# Editing a minibinder against a thioesterase domain

Our target is a thioesterase domain-containing protein. The site we are looking at is a largely hydrophobic stretch of strands, bordered by helical residues and by loops rich in lysine and arginine.

Target sequence: MPFSLEMKVRDYECDLQGIVNNSVYFNYLEHARHEFLHANNIDFAKLAAEKINLVVLRSEMDYKMSLVPGDAFYVEVEPVRLSKLKFGFKQKIFRKRDNKLAIDALVVGTSLNAKGRPFVSEDIDRVFPLVDSE

Our starting binder, 73 residues long: GLDPDKMLNDSTYLPIYGRLIKISDPSIVYDAVLLIDKDDNVYVYPIDKKGNDFAAPIDDLEDYAFVFEGHFI

Folding the sequences together gives this model.
């Protein structure tokens, strides 16, 4: 079972149409990524001390169904390794009451060292293991 | 060689925008882009927005730090 975080839609997150604003879903995904990383012992203070930045290269989002005020939902985070330098977060948002899929997303990132160059640390290798299929 | 303008218009290159700051002389700063291709080759190019000219490649890139201005995970 992938990492999962339960949340609830707040009224101010909705637009005049009464549905969650399309950009707010990125905030739900980001919050879940941070909780996922913390749960996997990624130490943000250590990253800051070493001047290592985890950065987004690309985000992809499919909008399958709208959420409305008061909806409870859960955000899944599945780590994937895309290449030696690129790691990703496969994320899905499900409405809790019926488990219907609202959002299907992929967030692609890399890490930058203190000189700003892409690299992968032991912690990233552990959380986003390379799957050797060659 | 590689053409940075064509690379920026090619969706197979993932750009990170930022600045290059010369480590030995931090008063020397360029706007810059860092590009990662599908094979994890990394390219860093200075950008000069003044006068609409693309800045010349940097020969001593090892003496520069890239400071990103993009988005965190």
């Amino acid at each position: 079972m992938p990492f999962s975080l339960e949340m609830k839609v707040r009224d101010y997150e909705c637009d005049l149409q009464g549905i969650v604003n399309n950009s707010v879903y990125f905030n739900y995904l980001e919050h879940a990524r941070h909780e996922f990383l913390h749960a996997n012992n990624i130490d943000f203070a250590k990253l800051a001390a070493e001047k290592i930045n985890l950065v987004v290269l690309r985000s992809e989002m499919d909008y399958k169904m709208s959420l409305v005020p008061g909806d409870a939902f859960y955000v899944e985070v599945e780590p994937v390794r895309l290449s030696k330098l690129k790691f990703g977060f496969k994320q899905k948002i499900f409405r809790k009451r019926d488990n219907k899929l609202a959002i299907d997303a992929l967030v692609v990132g890399t890490s930058l060292n203190a000189k700003g160059r892409p690299f992968v640390s032991e912690d990233i290798d552990r959380v986003f293991p390379l799957v050797d299929s060659e | 060689g590689l053409d940075p303008d064509k690379m920026l218009n090619d969706s197979t290159y993932l750009p990170i925008y930022g600045r290059l700051i010369k480590i030995s002389d931090p008063s020397i700063v360029y706007d810059a882009v860092l590009l990662i291709d599908k094979d994890d080759n990394v390219y860093v190019y200075p950008i000069d927005k003044k006068g609409n000219d693309f800045a010349a490649p940097i020969d001593d890139l090892e003496d520069y730090a890239f400071v990103f201005e993009g988005h965190f995970i």

Every structure and outcome here is computed, by predicting the complex and assessing its interface; nothing is measured. Each variant edits the baseline, meaning the best binder so far, and is compared with it.

## E62D and I73M

We begin in the binder's loops with E62D and I73M. E62's backbone hydrogen-bonds to target K115, while I73 nestles among target R33, L54, V55, V56 and F89.

Predicted binding hardly changes, and the baseline stays. D62 keeps the bond, but M73 only grazes target E30, R33 and H34. The contacts don't explain why that loss is tolerated.

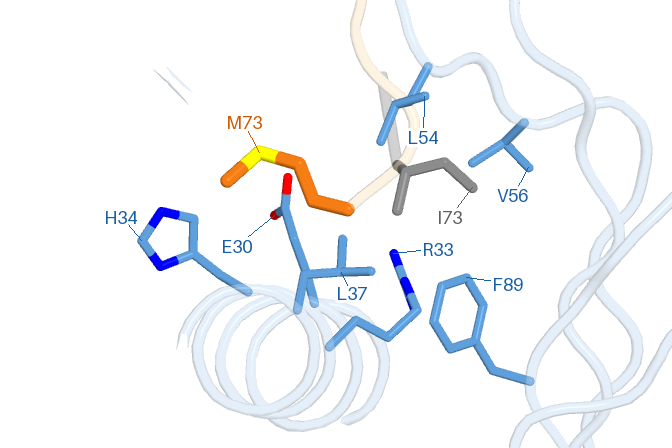
I73M near target R33, L54, V56 and F89, with the old side chain gray, the new one orange and target residues blue. Each close-up shows one of several predicted models, with close polar atoms joined by dashes; the text follows the consensus of the predictions, so the two can differ.

## D40N and F72W

Next come D40N and F72W. From strand 4, D40 hydrogen-bonds to target S83 and the K84 and L85 backbones, and forms a salt bridge with K86. Loop residue F72 touches target N53.

The modelled interaction gets weaker, and the binder cannot be placed reliably. Neutralizing D40 may loosen its hold, though the bulky tryptophan could contribute.

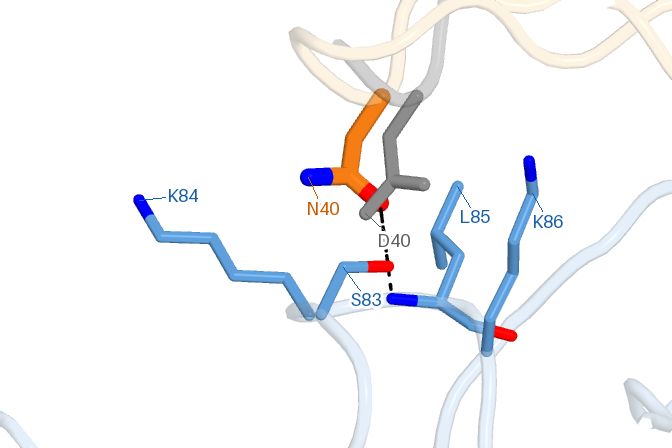
D40N beside target S83, K84, L85 and K86.

## F66E and F68E

On strand 6, F66E and F68E replace rings with acids. F66 lies against target G116 and pairs backbones with K115; F68 covers target V55 and L112.

This variant is a poorer predicted binder. Its placement is uncertain, but charged groups probably suit that hydrophobic patch badly.

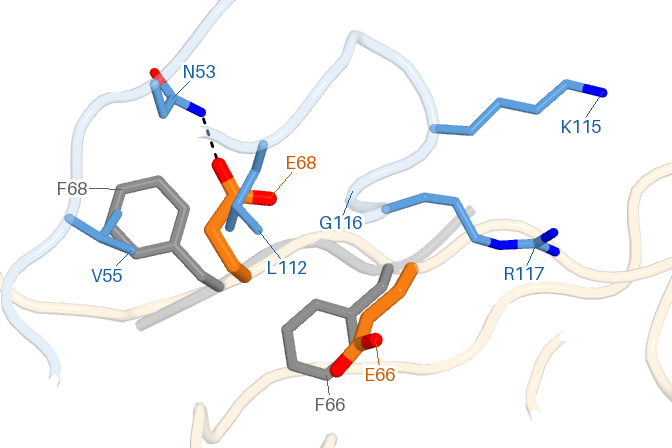
F66E and F68E near target V55, L112, K115 and G116.

## F68P and H71G

Now take F68P and H71G. F68 rests on target V55 and L112, and loop residue H71 shares a backbone hydrogen bond with target V56.

The pair is predicted to improve binding and enters the baseline. P68 touches target N53, V55 and L112, while G71 only brushes V55 and V56. Binder I16 now reaches target V55 and L112, and binder F66 reaches L112. Perhaps the smaller residues let their neighbors settle closer.

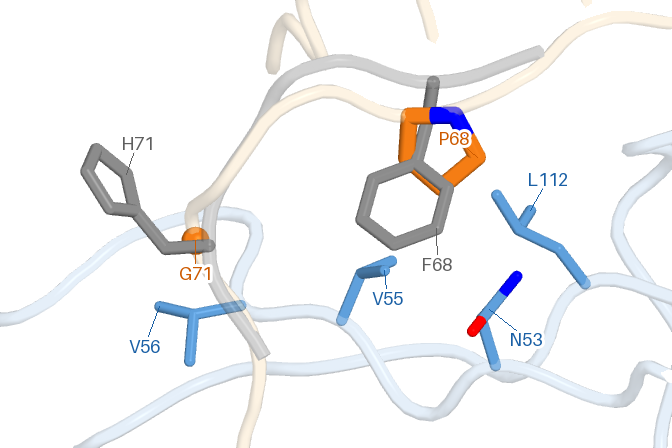
F68P and H71G with target N53, V55, V56 and L112.

## D40K and E62D

D40K reverses the charge facing the target's S83–K86 loop. E62D shortens an acid that, in this baseline, also forms a salt bridge with target K115.

The edits are predicted to be severely damaging, and no dependable pose emerges. Since E62D is tolerated in our first variant, suspicion falls on placing lysine beside target K86.

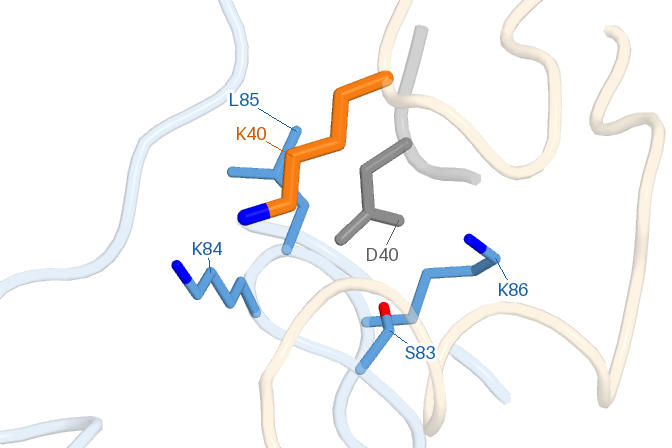
D40K, laid onto the baseline's pose, by target S83 through K86.

## D53K and E62N

D53K and E62N remove acids from the binder's loops. D53 has no consistent target partner; E62 has its hydrogen bond and salt bridge to target K115.

We get a better predicted binder and carry both edits forward. K53 makes no lasting contact, and N62 keeps only the backbone bond, so the contacts leave this gain unexplained.

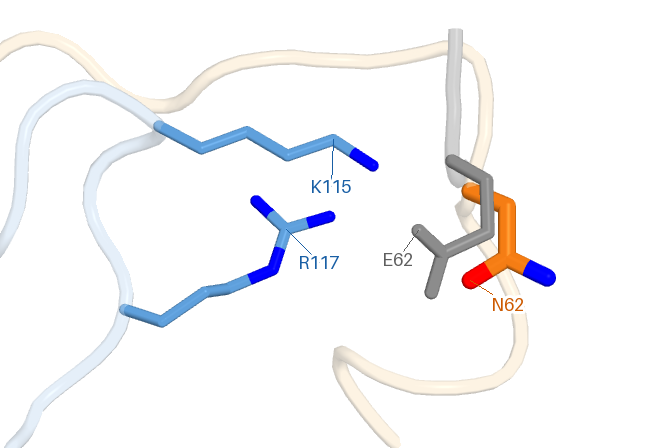
E62N near target K115 and R117.

## Y45V

Y45V stands alone, on strand 4, where the tyrosine has no persistent contact with the target.

The modelled interaction gets stronger, and V45 joins the baseline. It has no regular target partner either. Valine favors strands, so the benefit may come through the binder's own fold.

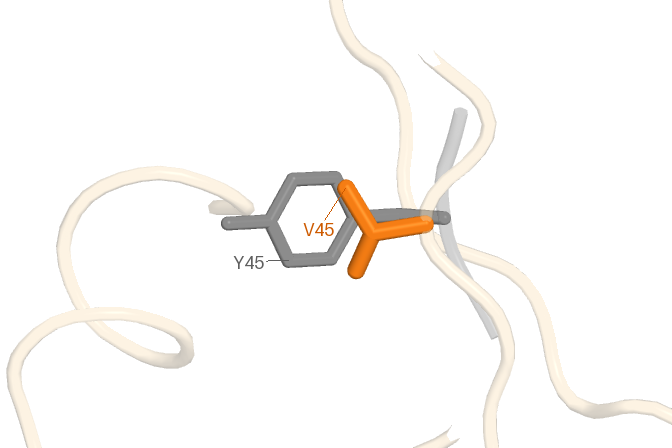
Y45V, with no target residue close enough to draw.

## D40V and N62D

D40V replaces the acid held by the target's S83–K86 loop, and N62D changes the residue whose backbone bonds to target K115.

Together they are predicted to impair binding greatly, leaving the pose unresolved. Valine's side chain cannot hydrogen-bond, which is a likely cause, although N62D may share the blame.

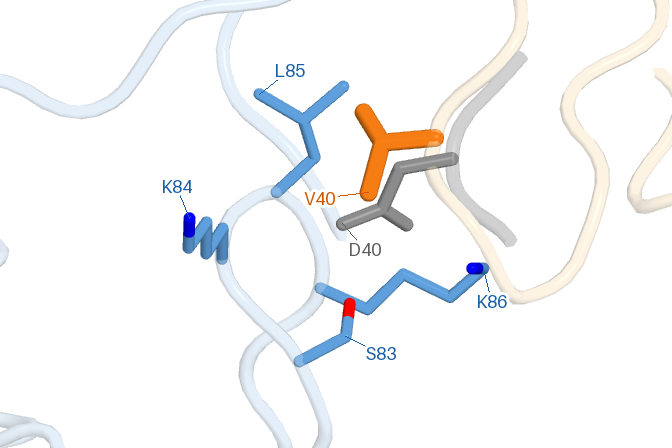
D40V, overlaid on the baseline's pose, near target S83 through K86.

## I36L and K38W

Consider I36L and K38W. On strand 3, I36 sits against target L57, K86, T110 and P118; loop residue K38 just skims target K86.

This is a much poorer predicted binder. L36 trades target P118 for L85, and W38 remains peripheral. Binder Y13 gains contacts while binder L14 and I16 lose some, suggesting a wider rearrangement that either edit could cause.

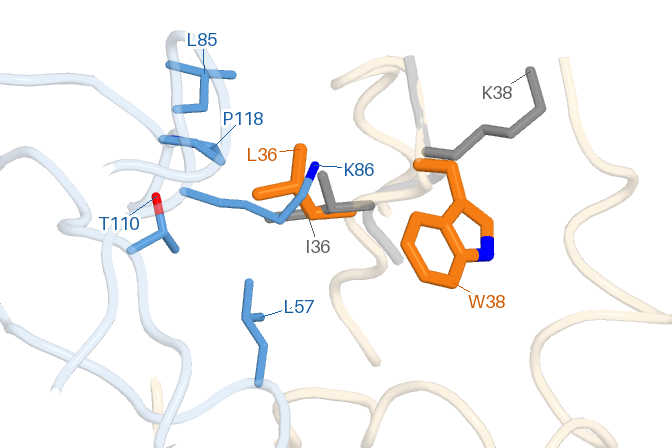
I36L and K38W with target L57, L85, K86, T110 and P118.

## L14Y

L14Y puts a ring on strand 1, where leucine touches target L57, R58 and K86.

The edit is predicted to be tolerated, with no clear gain, so we keep L14. Y14 retains those partners and adds target V108, while binder Y13's backbone bonds to target R58. There seems to be room for a larger side chain.

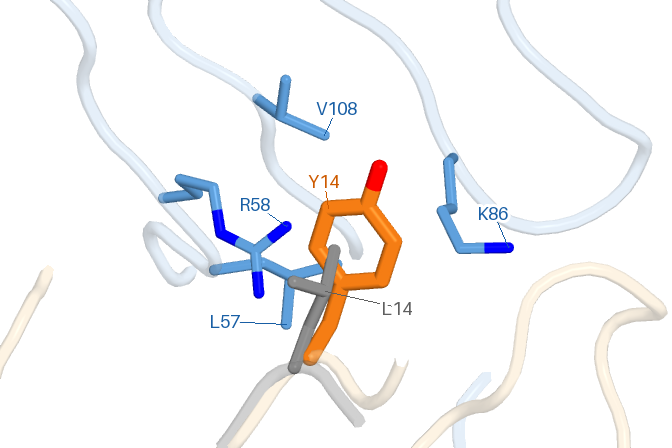
L14Y among target L57, R58, K86 and V108.

## S11E and L14K

S11E and L14K introduce charges. Loop residue S11 has no regular partner, whereas L14 leans on target L57, R58 and K86.

The modelled interaction gets far weaker. E11 stays unengaged; K14 touches target L57 and hydrogen-bonds to the V56 and L57 backbones, but leaves R58 and K86. Those positive neighbors may repel lysine, though S11E's effect isn't separated.

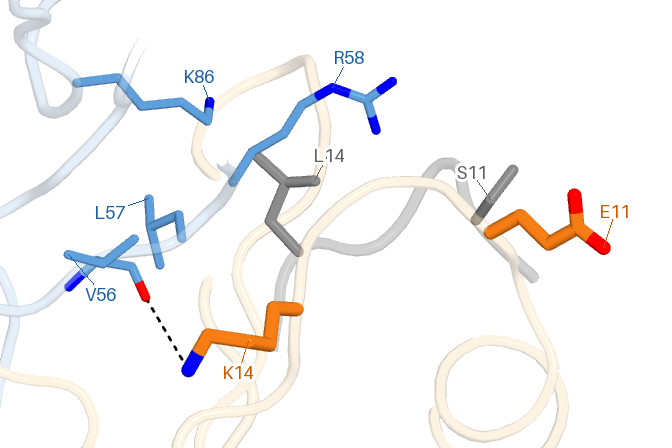
L14K and S11E with target V56, L57, R58 and K86.

## P68L and I73L

With P68L and I73L, we revisit the binder's C-terminal stretch. P68 contacts target N53, V55 and L112, and I73 lies between the target's R33 and its strands.

Binding is predicted to suffer badly. L68 keeps its partners, but L73 loses target R33 and V55 and the backbone bond to L54. The baseline's bond from binder G71 to target V56 also goes. Either edit might disturb the tail's alignment.

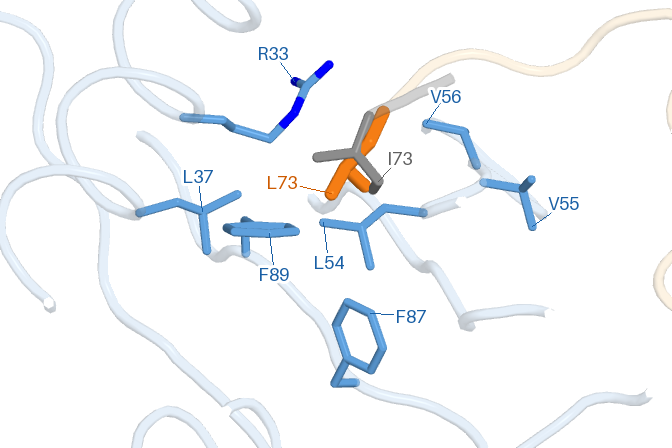
I73L amid target R33, L54, V55, V56 and F89.

## S11T and F72Y

S11T adds a methyl group to an unengaged loop residue; F72Y adds a hydroxyl to the ring touching target N53 and V55.

These additions are predicted to be highly damaging. Y72 keeps the same partners and T11 grazes target R58. Binder T12 and Y13 gain contacts while binder L14 and I16 shed some, so a shift around strand 1 may be responsible.

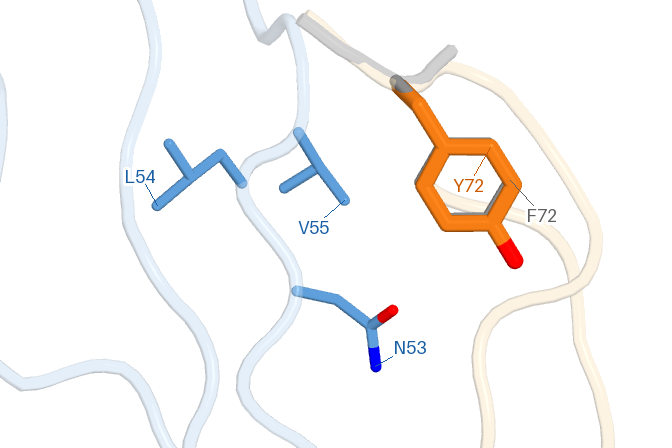
F72Y beside target N53, L54 and V55.

## D40F

D40F, by itself, puts an aromatic ring where aspartate bonds to the target's S83–K86 loop.

The modelled interaction becomes much weaker, with no trustworthy placement. Here we can assign the loss to position 40. Phenylalanine is bulky and uncharged, and presumably cannot replace the carboxylate's polar network.

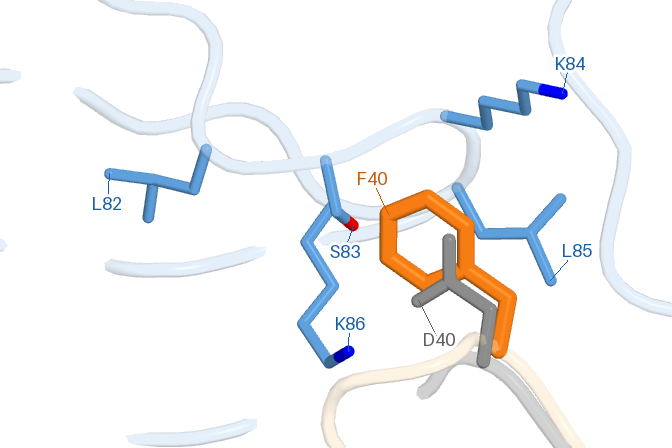
D40F, superposed on the baseline's pose, by target L82 through K86.

## I16N and A65K

I16N changes strand 1, where isoleucine covers target V55, L57 and L112. A65K lengthens a strand 6 residue touching target K115.

The result is a far poorer predicted binder. N16 keeps target V55 and bonds to V56's backbone, but gives up L57 and L112; K65 still touches K115. Lost hydrophobic cover and charge repulsion are both plausible causes.

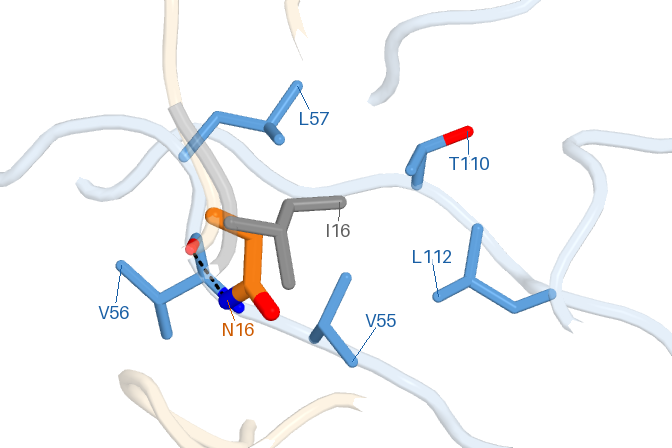
I16N facing target V55, V56, L57 and L112.

## A65E and G71Q

A65E places an acid where alanine meets target K115. G71Q adds a side chain to the glycine paired with target V56's backbone.

Predicted binding is about the same, so the baseline holds. E65 touches K115 without a salt bridge; Q71 keeps the pairing and adds a bond to V56's backbone. Glycine appears dispensable here.

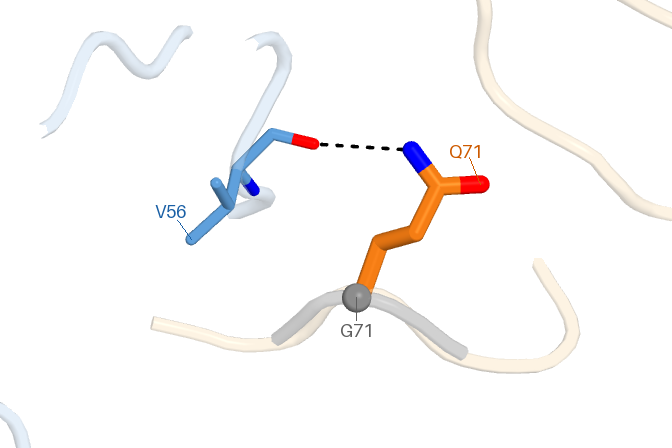
G71Q next to target V56.

## S11T and F72P

S11T returns, this time with F72P. S11 lacks a stable partner, and F72 lies against target N53 and V55.

The pair is predicted to impair binding sharply. P72 only skims target L54 and V56, and T11 brushes R58. Losing the aromatic ring may matter, but binder L14 and I16 again lose contacts, hinting that S11T contributes.

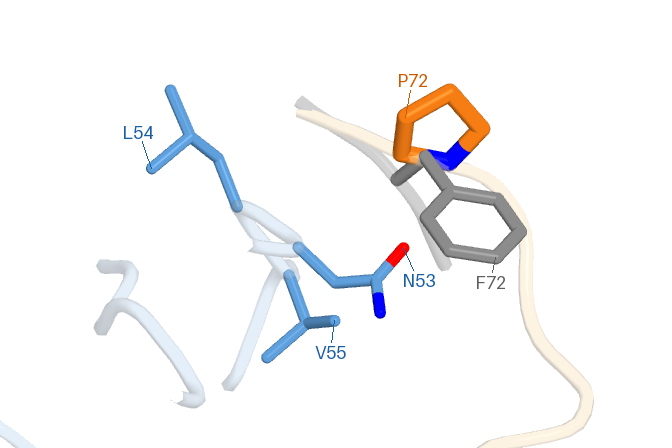
F72P near target N53, L54 and V55.

## K38Q and D40L

K38Q and D40L remove opposite charges. K38 lightly touches target K86, while D40 bonds to that residue and its loop.

The modelled interaction gets much weaker, and the pose is uncertain. As in the other variants at position 40, the missing aspartate is the likeliest reason, though K38Q isn't tested alone.

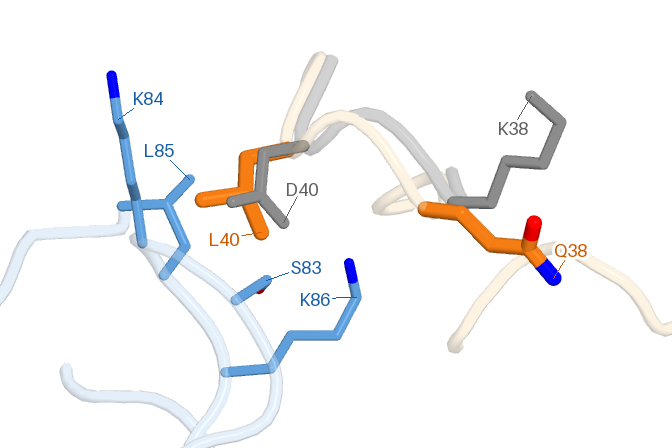
D40L and K38Q, laid onto the baseline's pose, near target S83 through K86.

## The design with Y45V, D53K, E62N, F68P and H71G

Our best design carries these five edits and is a far better predicted binder than the start, with a confidently modelled interface.

Its sequence: GLDPDKMLNDSTYLPIYGRLIKISDPSIVYDAVLLIDKDDNVYVVPIDKKGNKFAAPIDDLNDYAFVPEGGFI

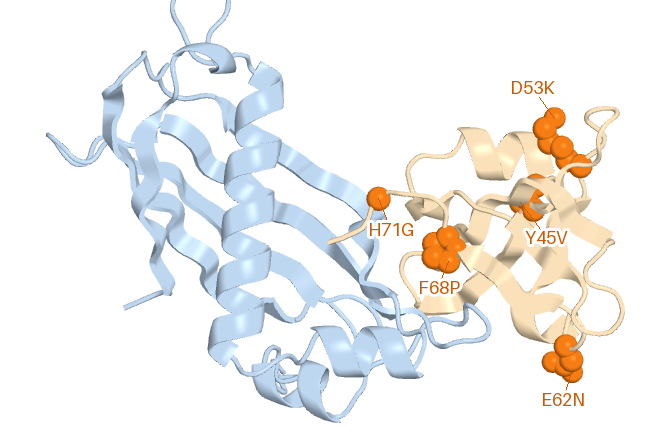
The whole complex, with the target pale blue, the binder pale orange and side chains that differ from the start as orange spheres.

So what does this target want? The predictions favor aspartate at binder position 40, facing the target's S83–K86 loop; every variant replacing it fares worse. They also favor hydrophobic cover: binder L14, I16 and I36 around target L57, and binder F66 and a compact P68 by target L112. Position 14 accepts tyrosine too.

Binder positions 62, 66, 71 and 73 supply backbone hydrogen bonds. At the tail, the best model keeps an aromatic F72 and a branched I73, although methionine at 73 is tolerated. Away from the interface, valine is favored at 45.

With the caution that paired edits share responsibility, the predictions argue against lysine at 14, asparagine at 16 and acids at 66 and 68. Even mild-looking swaps, such as S11T, I36L and I73L, appear in variants with much weaker predicted binding.